Q: The target is a response regulator transcription factor from Alphaproteobacteria, possibly just one domain of it: MKQTATRNGNRILIVDDDDDFRQILSQQMQLHEGFVATQVATAADALRESRNNSYDFIILDVGLPDMDGREACRVMRRNGVTTPIIMLTGADTEVDTILGLDSGANDYVTKPFRIEVLLARIRALDH

The starting binder is a nanobody of 113 residues: DVQLQASGGGSVQAGGSLRLSCVASQNNIFDFLSGWYRQVPGSQRERVALILQRGTEYAGSVEGRFTISRDNAKNSIYLQMNNLKPEDSAVYYCRALNTDSYWGQGTQVTVSS

Modelled complex:
Amino acid sequence: MKQTATRNGNRILIVDDDDDFRQILSQQMQLHEGFVATQVATAADALRESRNNSYDFIILDVGLPDMDGREACRVMRRNGVTTPIIMLTGADTEVDTILGLDSGANDYVTKPFRIEVLLARIRALDH
Amino acid sequence: DVQLQASGGGSVQAGGSLRLSCVASQNNIFDFLSGWYRQVPGSQRERVALILQRGTEYAGSVEGRFTISRDNAKNSIYLQMNNLKPEDSAVYYCRALNTDSYWGQGTQVTVSS
Repeated sequence: MKQTATRNGNRILIVDDDDDFRQILSQQMQLHEGFVATQVATAADALRESRNNSYDFIILDVGLPDMDGREACRVMRRNGVTTPIIMLTGADTEVDTILGLDSGANDYVTKPFRIEVLLARIRALDH
Repeated sequence: DVQLQASGGGSVQAGGSLRLSCVASQNNIFDFLSGWYRQVPGSQRERVALILQRGTEYAGSVEGRFTISRDNAKNSIYLQMNNLKPEDSAVYYCRALNTDSYWGQGTQVTVSS
């Protein structure tokens, strides 16, 4: 595996209410890919973070406790956030995928997923 | 729905070994993040061992003594527990992470001094 000393965008916001999954995903991205990860567990905190801080990527779970993540994504876009957003969906139906396309997200990954797939999707959005 | 069945618990004297198994009802459940947790009555469940896409991770209290492994052909993960100590006594649970929180039934491990 090629180790790159510098990445053009390395700040990532991870939004998922499953504490263990969120912590493990963050750890894997920091340790093995050089990201600087900020973690939040709710849509409200995600909206605040996206407004107050610059991020290079956002990983946004659909199943948040306070708001559907697709609606949070729409709010972010209305607020002028242009950051690449990858939605994580627990539903794997075509209906959920179609609803996600209207959210303004750049890509979708259906749970369960391999972390390598998520990383490949991030790289594709990086250029 | 996915079902996880944990087994292999029992009673053992300190210094002994046990091997826990967790079998999934569907293929490929353990292709993702998965692991073992344990719980002593009155406490929160704690992470014991995880299988990650790039390696494994262990709680400091079990590192060097426990080994987690996966056999995708059998839809199973395992926890080999060596040099067991009384403080390892707990109900052990398996879990497939990055799913909708599928938990196995617990299996009791009791280590006597």

How does it sit on the target?

A: The complexes are modelled, so every structure and binding outcome here is a prediction rather than a measurement. Numbering is sequential along each chain, not an antibody scheme.

The nanobody's Arg47 and Arg95 form salt bridges at an acidic patch, the target's Asp18 and Asp20. Its leucines 33, 50 and 97 cover a hydrophobic surface made of target Phe21, Ile24 and Ile115. CDR1 and CDR3 also meet the target loop from Pro112 to Arg114, while CDR2 lies along target Gln27, Gln28 and His32.

Q: The first step is Asn98Asp in CDR3. The asparagine rests against target Phe21 and Pro112 and hydrogen-bonds to the backbone of target Phe113. Which binds more strongly, the variant or the start?

A: The start is predicted to bind more strongly, and the variant cannot be placed reliably. Aspartate has nearly the same shape, but it cannot donate a side-chain hydrogen bond, and its charge probably sits poorly beside nonpolar rings.

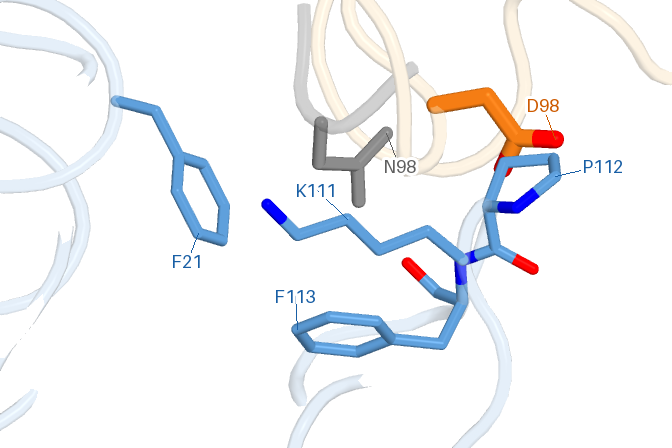
Asn98Asp laid onto the earlier pose, with the old side chain gray, the new one orange, and target Phe21, Lys111, Pro112 and Phe113 blue. Here and below, any dashes link polar atoms that lie close in one sampled model; some don't hold up in repeat predictions, and the text doesn't count them.

Q: Arg95 in CDR3 makes salt bridges with target Asp18 and Asp20. Does Arg95His enhance binding?

A: No, it reduces predicted binding, and no dependable pose emerges. Histidine is shorter and mostly uncharged, so it likely cannot hold the two aspartates as arginine does.

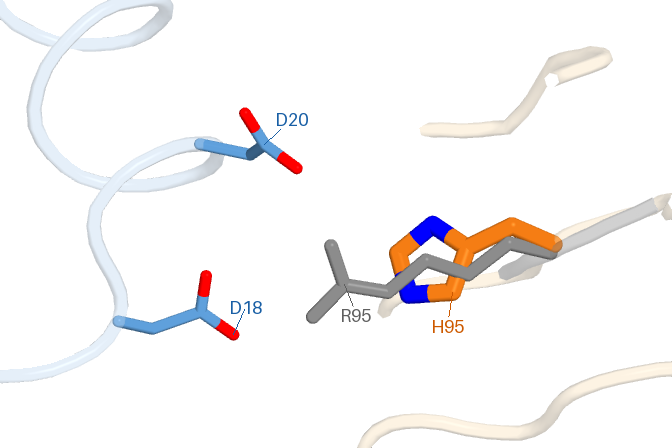
Arg95His laid onto the earlier pose, with target Asp18 and Asp20.

Q: How does binding shift, if at all, with Leu97Phe? This CDR3 leucine lies against target Ile24.

A: The prediction shifts downward. The new contacts are uncertain, but a rigid ring may be too bulky for this spot on the target helix.

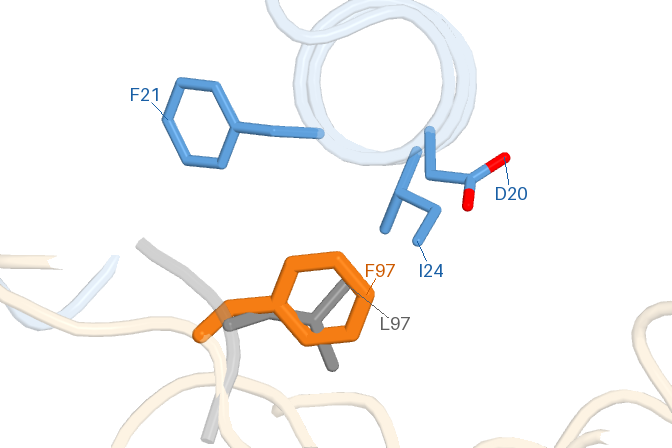
Leu97Phe with target Asp20, Phe21 and Ile24.

Q: Ser34Ala/Arg54Ser changes a CDR1 serine with no steady target contact and a CDR2 arginine that leans on target His32. How does it rank against the start?

A: The start appears stronger in the prediction, and the variant has no clear placement. Shortening the arginine may cost its contact, but this pair cannot separate the two changes.

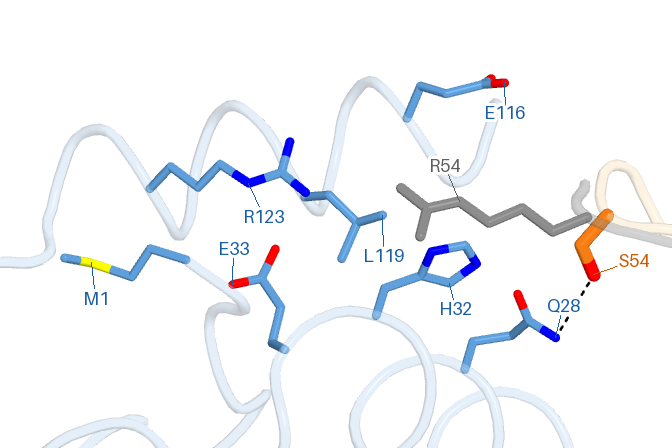
Arg54Ser from the paired change, with target residues including Gln28, His32, Glu33 and Glu116.

Q: Does Asn98Ile improve binding? It replaces the CDR3 asparagine that meets target Phe21, Pro112 and the Phe113 backbone.

A: No, computed binding falls, with no trustworthy pose. Both a charged and a hydrophobic replacement lose here, which suggests that the neutral, hydrogen-bonding amide suits the edge of this loop.

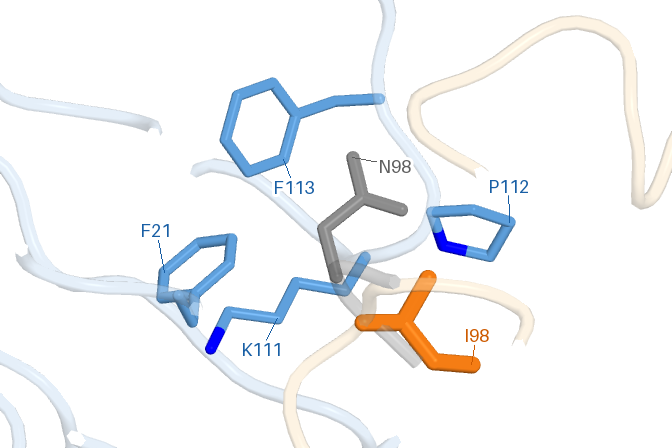
Asn98Ile with target Phe21, Lys111, Pro112 and Phe113.

Q: Asp31 in CDR1 forms a salt bridge with target Arg114. Which way does Asp31Gln move binding, if either?

A: Downward, by prediction. The variant's contacts are unresolved, but neutral glutamine cannot keep the charge pairing, which probably helps in the starting arrangement.

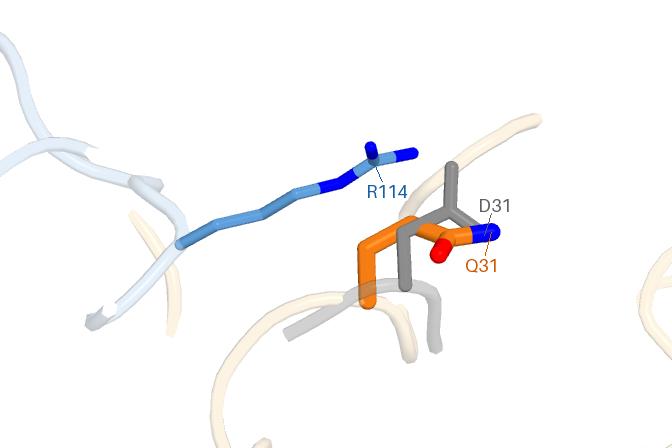
Asp31Gln laid onto the earlier pose, with target Arg114.

Q: Next is Phe32Pro/Ser101Asn. Phe32 in CDR1 lies across target Pro112, Phe113 and Arg114, while Ser101 in CDR3 grazes target Asp18. Is the variant or the start stronger?

A: The start is expected to be stronger, and the variant finds no convincing position. Proline removes an aromatic ring and constrains the backbone, a plausible cost, though the serine change may contribute.

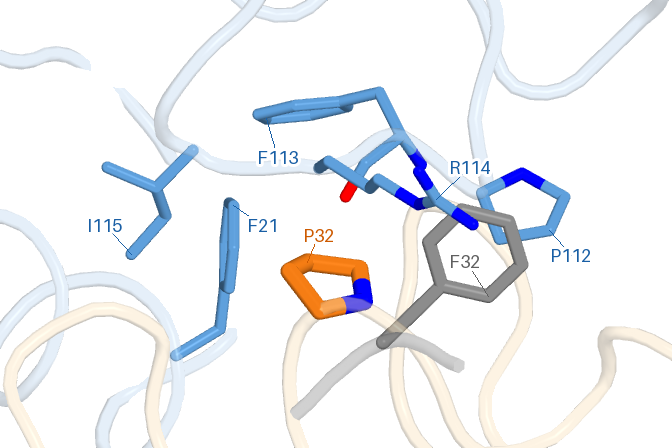
Phe32Pro laid onto the earlier pose, with target Phe21 and Pro112 through Ile115.

Q: Does Arg54Ser alone, replacing the CDR2 side chain against target His32, enhance binding?

A: No, it lowers predicted binding even with the nanobody's Ser34 intact. Its pose is uncertain. Serine may lack the reach, or the positive charge, that suits a region near target Glu33 and Glu116.

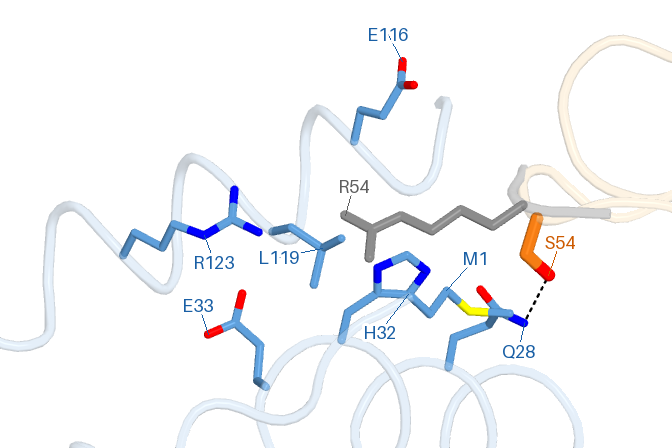
Arg54Ser with target residues including His32, Glu33 and Glu116.

Q: Gln53 in CDR2 touches target Ile115. Is there any shift with Gln53Asp?

A: Predicted binding doesn't appreciably shift. Aspartate also touches target Ile115, so in this arrangement the contact seems not to need glutamine. The start remains the current lead.

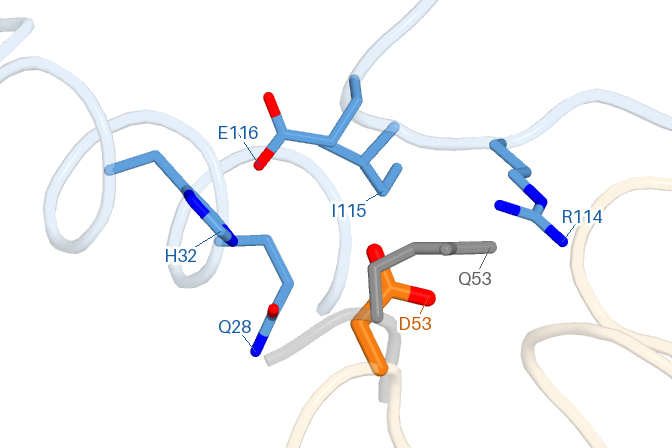
Gln53Asp with target Gln28, His32, Arg114, Ile115 and Glu116.

Q: Consider Leu52Phe/Thr99Ser. Leu52 in CDR2 sits against target Gln28, and Thr99 in CDR3 against target Pro112. How does the pair rank against the current lead?

A: The variant appears stronger in the prediction, so both changes carry forward. Phe52 keeps target Gln28 and adds Ile24 and Ile115, while Ser99 only brushes target Gly90, Lys111 and Pro112.

Other contacts rearrange. The nanobody's Phe32 and Leu97 gain target Phe21, and its Gln53 gains a hydrogen bond to the backbone of target Phe113. Its Phe32, Leu33 and Asn98 lose target Arg114, Ile115 and Phe21, respectively. The larger ring plausibly fills hydrophobic space between the target's helices, but neither change can take sole credit.

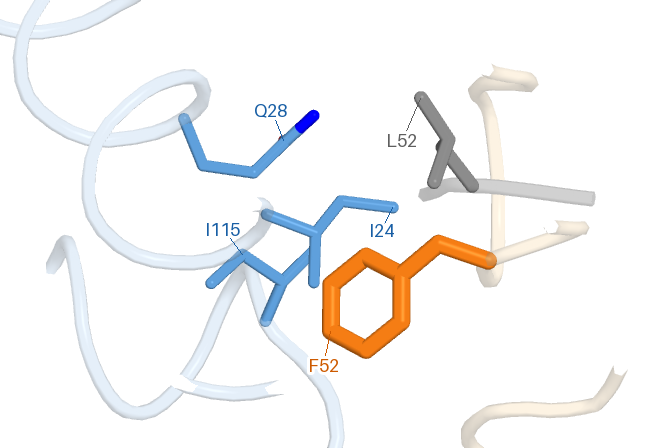
Leu52Phe with target Ile24, Gln28 and Ile115.

Q: The nanobody's Phe32 now nestles against target Phe21, Pro112 and Phe113. Does Phe32Leu strengthen binding?

A: No, it greatly reduces predicted binding and leaves the placement in doubt. Leucine is still hydrophobic, so the likely loss is the broad, flat face that phenylalanine offers to the target's rings.

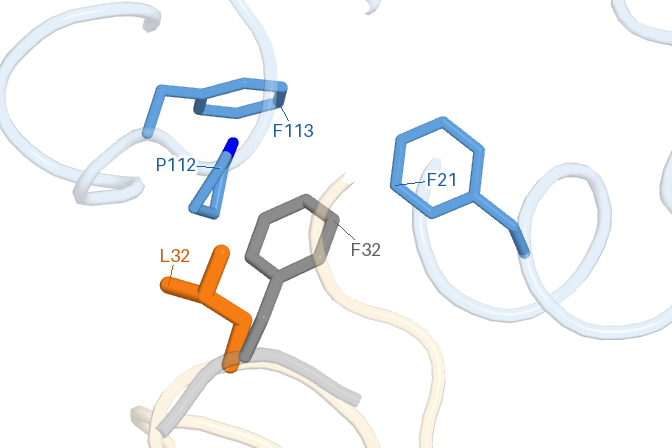
Phe32Leu laid onto the earlier pose, with target Phe21, Pro112 and Phe113.

Q: In the current lead, Gln53 hydrogen-bonds to the target backbone at Phe113 and Ile115 and rests on target Arg114. How does binding respond to Gln53Met?

A: It shifts sharply downward in the prediction, with no reliable pose. Methionine has similar length but no amide. This position seems to have become more demanding now that it bonds to the target backbone.

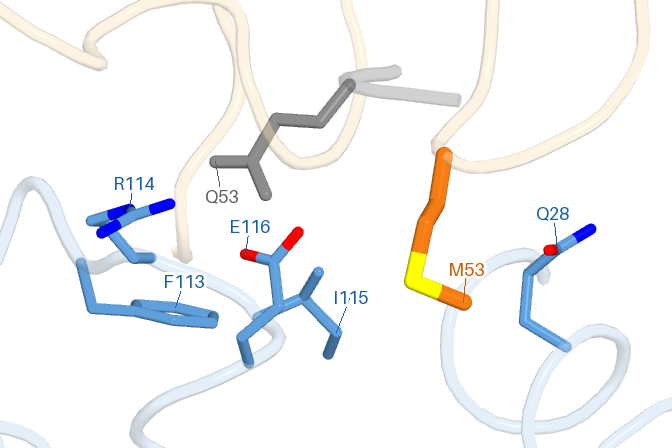
Gln53Met with target Gln28 and Phe113 through Glu116.

Q: Phe32Ile replaces the CDR1 ring lying on target Phe21, Pro112 and Phe113. Which is stronger, this variant or the current lead?

A: The current lead, by a wide predicted margin. The variant's contacts cannot be assigned, but the result echoes leucine: a branched aliphatic side chain apparently cannot stand in for the ring.

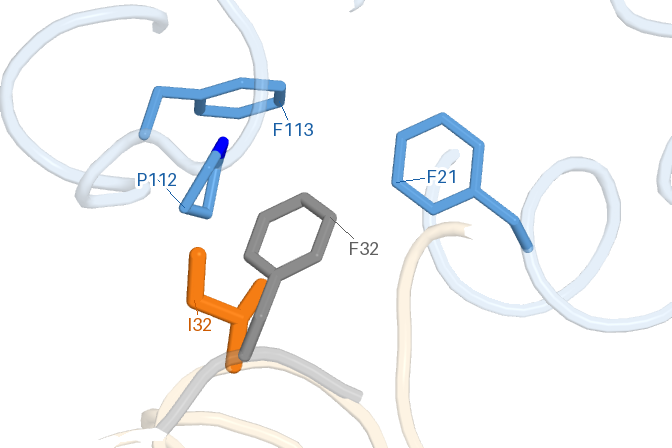
Phe32Ile laid onto the earlier pose, with target Phe21, Pro112 and Phe113.

Q: Asp31 in CDR1 has no steady target contact in the current lead. Does Asp31Asn enhance binding?

A: Yes, it enhances predicted binding and joins the current lead. Asn31 lightly touches target Pro112, and the neighbouring Phe32 gains target Lys111.

Glutamine loses at this position in the starting design, where aspartate has a salt bridge to give up. With that bridge already gone, a neutral side chain of the same size may settle more easily beside the loop. The small contact differences explain the gain only partly.

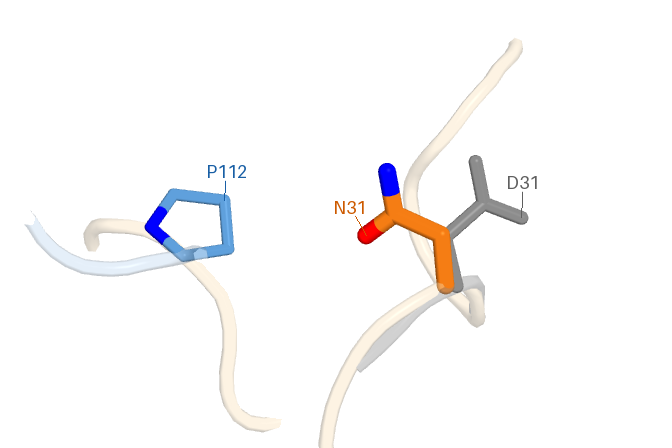
Asp31Asn with target Pro112.

Q: Phe30, also in CDR1, makes no consistent target contact. How does binding shift, if at all, with Phe30Asp?

A: It drops steeply in the prediction, and the pose is undetermined. Target contacts don't explain this. The ring may support the shape of CDR1, or the added charge may be unwelcome.

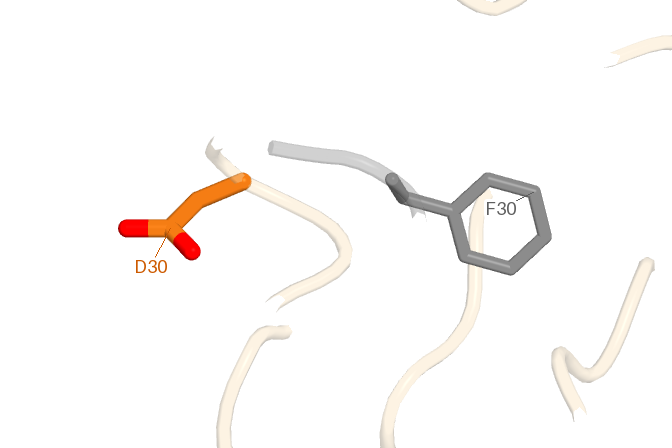
Phe30Asp laid onto the earlier pose, with no target residue close enough to draw.

Q: Take Leu33Tyr/Leu50Lys. Both leucines, in CDR1 and CDR2, contact target Asp20 and Ile24, and Leu33 also meets target Phe21. How does the variant compare with the current lead?

A: The current lead is predicted to bind far more strongly, and the variant has no settled pose. Tyrosine may crowd the helix, and lysine may bury a charge against target Ile24 despite the aspartate nearby. Either or both could be responsible.

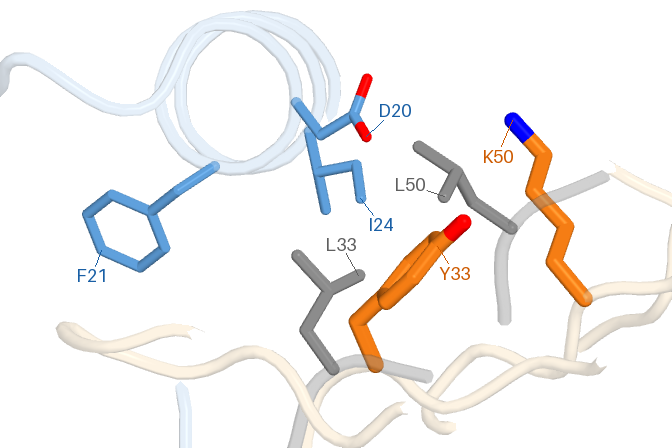
Leu33Tyr/Leu50Lys with target Asp20, Phe21 and Ile24.

Q: The nanobody's Gln53 still bonds to the backbone of target Phe113 and Ile115 and lies against Arg114. Does Gln53Asn improve binding?

A: No, modelled binding is much weaker, and the new contacts are unclear. Asparagine keeps the amide but is one carbon shorter. Together with methionine, it suggests that this arrangement needs both the polar group and the reach.

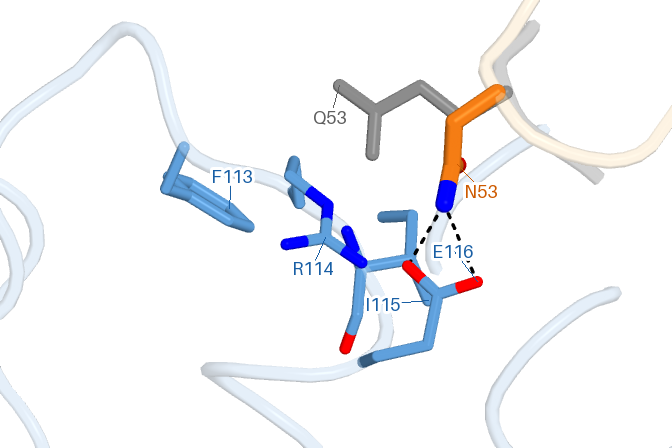
Gln53Asn with target Phe113, Arg114, Ile115 and Glu116.

Q: What happens with Phe32Tyr/Glu57Gly? Phe32 in CDR1 contacts target Phe21, Lys111, Pro112 and Phe113, and Glu57 in CDR2 hydrogen-bonds to target Gln27.

A: Predicted binding shifts far downward, without a dependable placement. Tyrosine's hydroxyl may not fit the ring's snug site, while glycine removes a hydrogen-bonding side chain and loosens the backbone. Their effects can't be told apart.

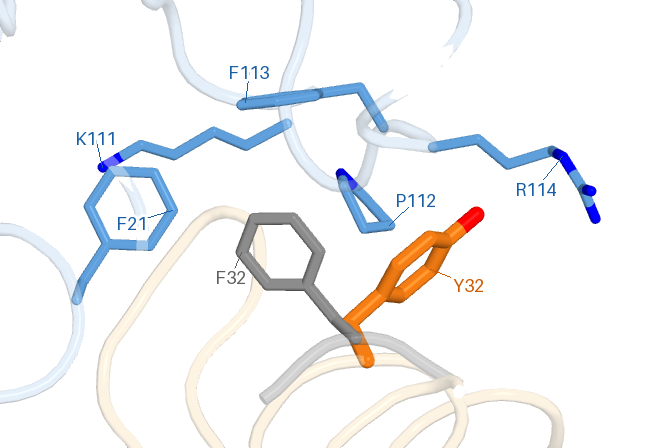
Phe32Tyr with target Phe21 and Lys111 through Arg114.

Q: Gly55 in CDR2 has no regular contact with the target. Which binds more strongly, Gly55Ala or the current lead?

A: The variant is predicted to be stronger, and the change is kept. Ala55 just reaches target Ile24 and Gln28. The nanobody's Gln53 now also presses against target Ile115, while its Arg54 leaves that residue. The methyl group may fill a small gap or steady the loop by limiting its flexibility.

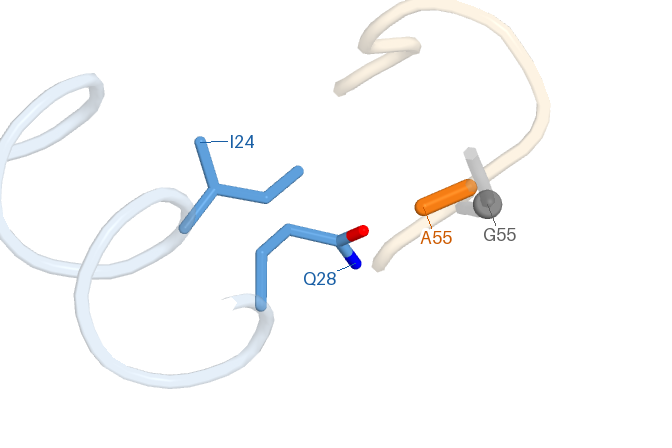
Gly55Ala with target Ile24 and Gln28.

Q: Which design comes out best overall?

A: The one carrying Asp31Asn/Leu52Phe/Gly55Ala/Thr99Ser: DVQLQASGGGSVQAGGSLRLSCVASQNNIFNFLSGWYRQVPGSQRERVALIFQRATEYAGSVEGRFTISRDNAKNSIYLQMNNLKPEDSAVYYCRALNSDSYWGQGTQVTVSS

It is predicted to bind far better than the start, with moderate confidence in the modelled interface.

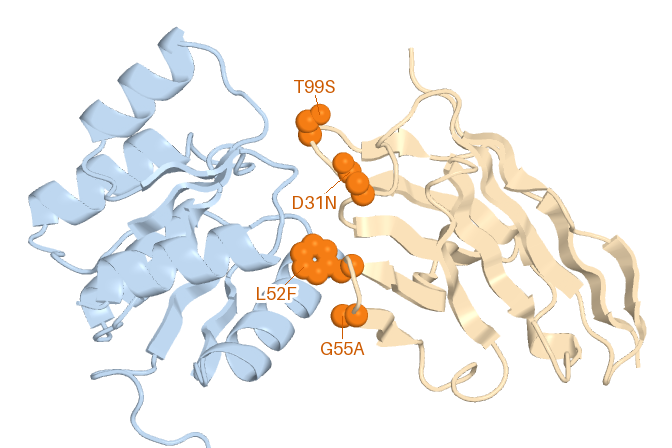
The whole final complex, with the target pale blue, the binder pale orange, and side chains that differ from the start as orange spheres.

Q: What does this target want from a binder?

A: The predictions favor a hydrophobic centre with well-matched polar groups around it. At the centre, they favor phenylalanine at nanobody position 32, against target Phe21 and the Lys111 to Phe113 loop. The best design has another at 52, introduced together with Ser99, spanning target Phe21, Ile24, Gln28 and Ile115. It keeps leucines at 33, 50 and 97.

Around that centre, the nanobody's Arg95 pairs with target Asp18 and Asp20, and its Arg47 and Tyr37 also hold Asp20. Its Arg54 pairs with target Glu116, and its Glu57 bonds to target Gln27. Neutral amides are favored along the target loop: glutamine at nanobody position 53 to reach the backbone, asparagine at 98, and asparagine at 31 once the salt bridge there is gone. Alanine is favored over glycine at 55.

The predictions argue against aliphatic replacements for the nanobody's Phe32, a bulky ring at 97, and trading the arginines at 54 or 95 for shorter, neutral residues. They also disfavor shortening its Gln53 or removing that amide once it bonds to the backbone, and putting aspartate in place of its Phe30, which seems to matter even without a steady target contact.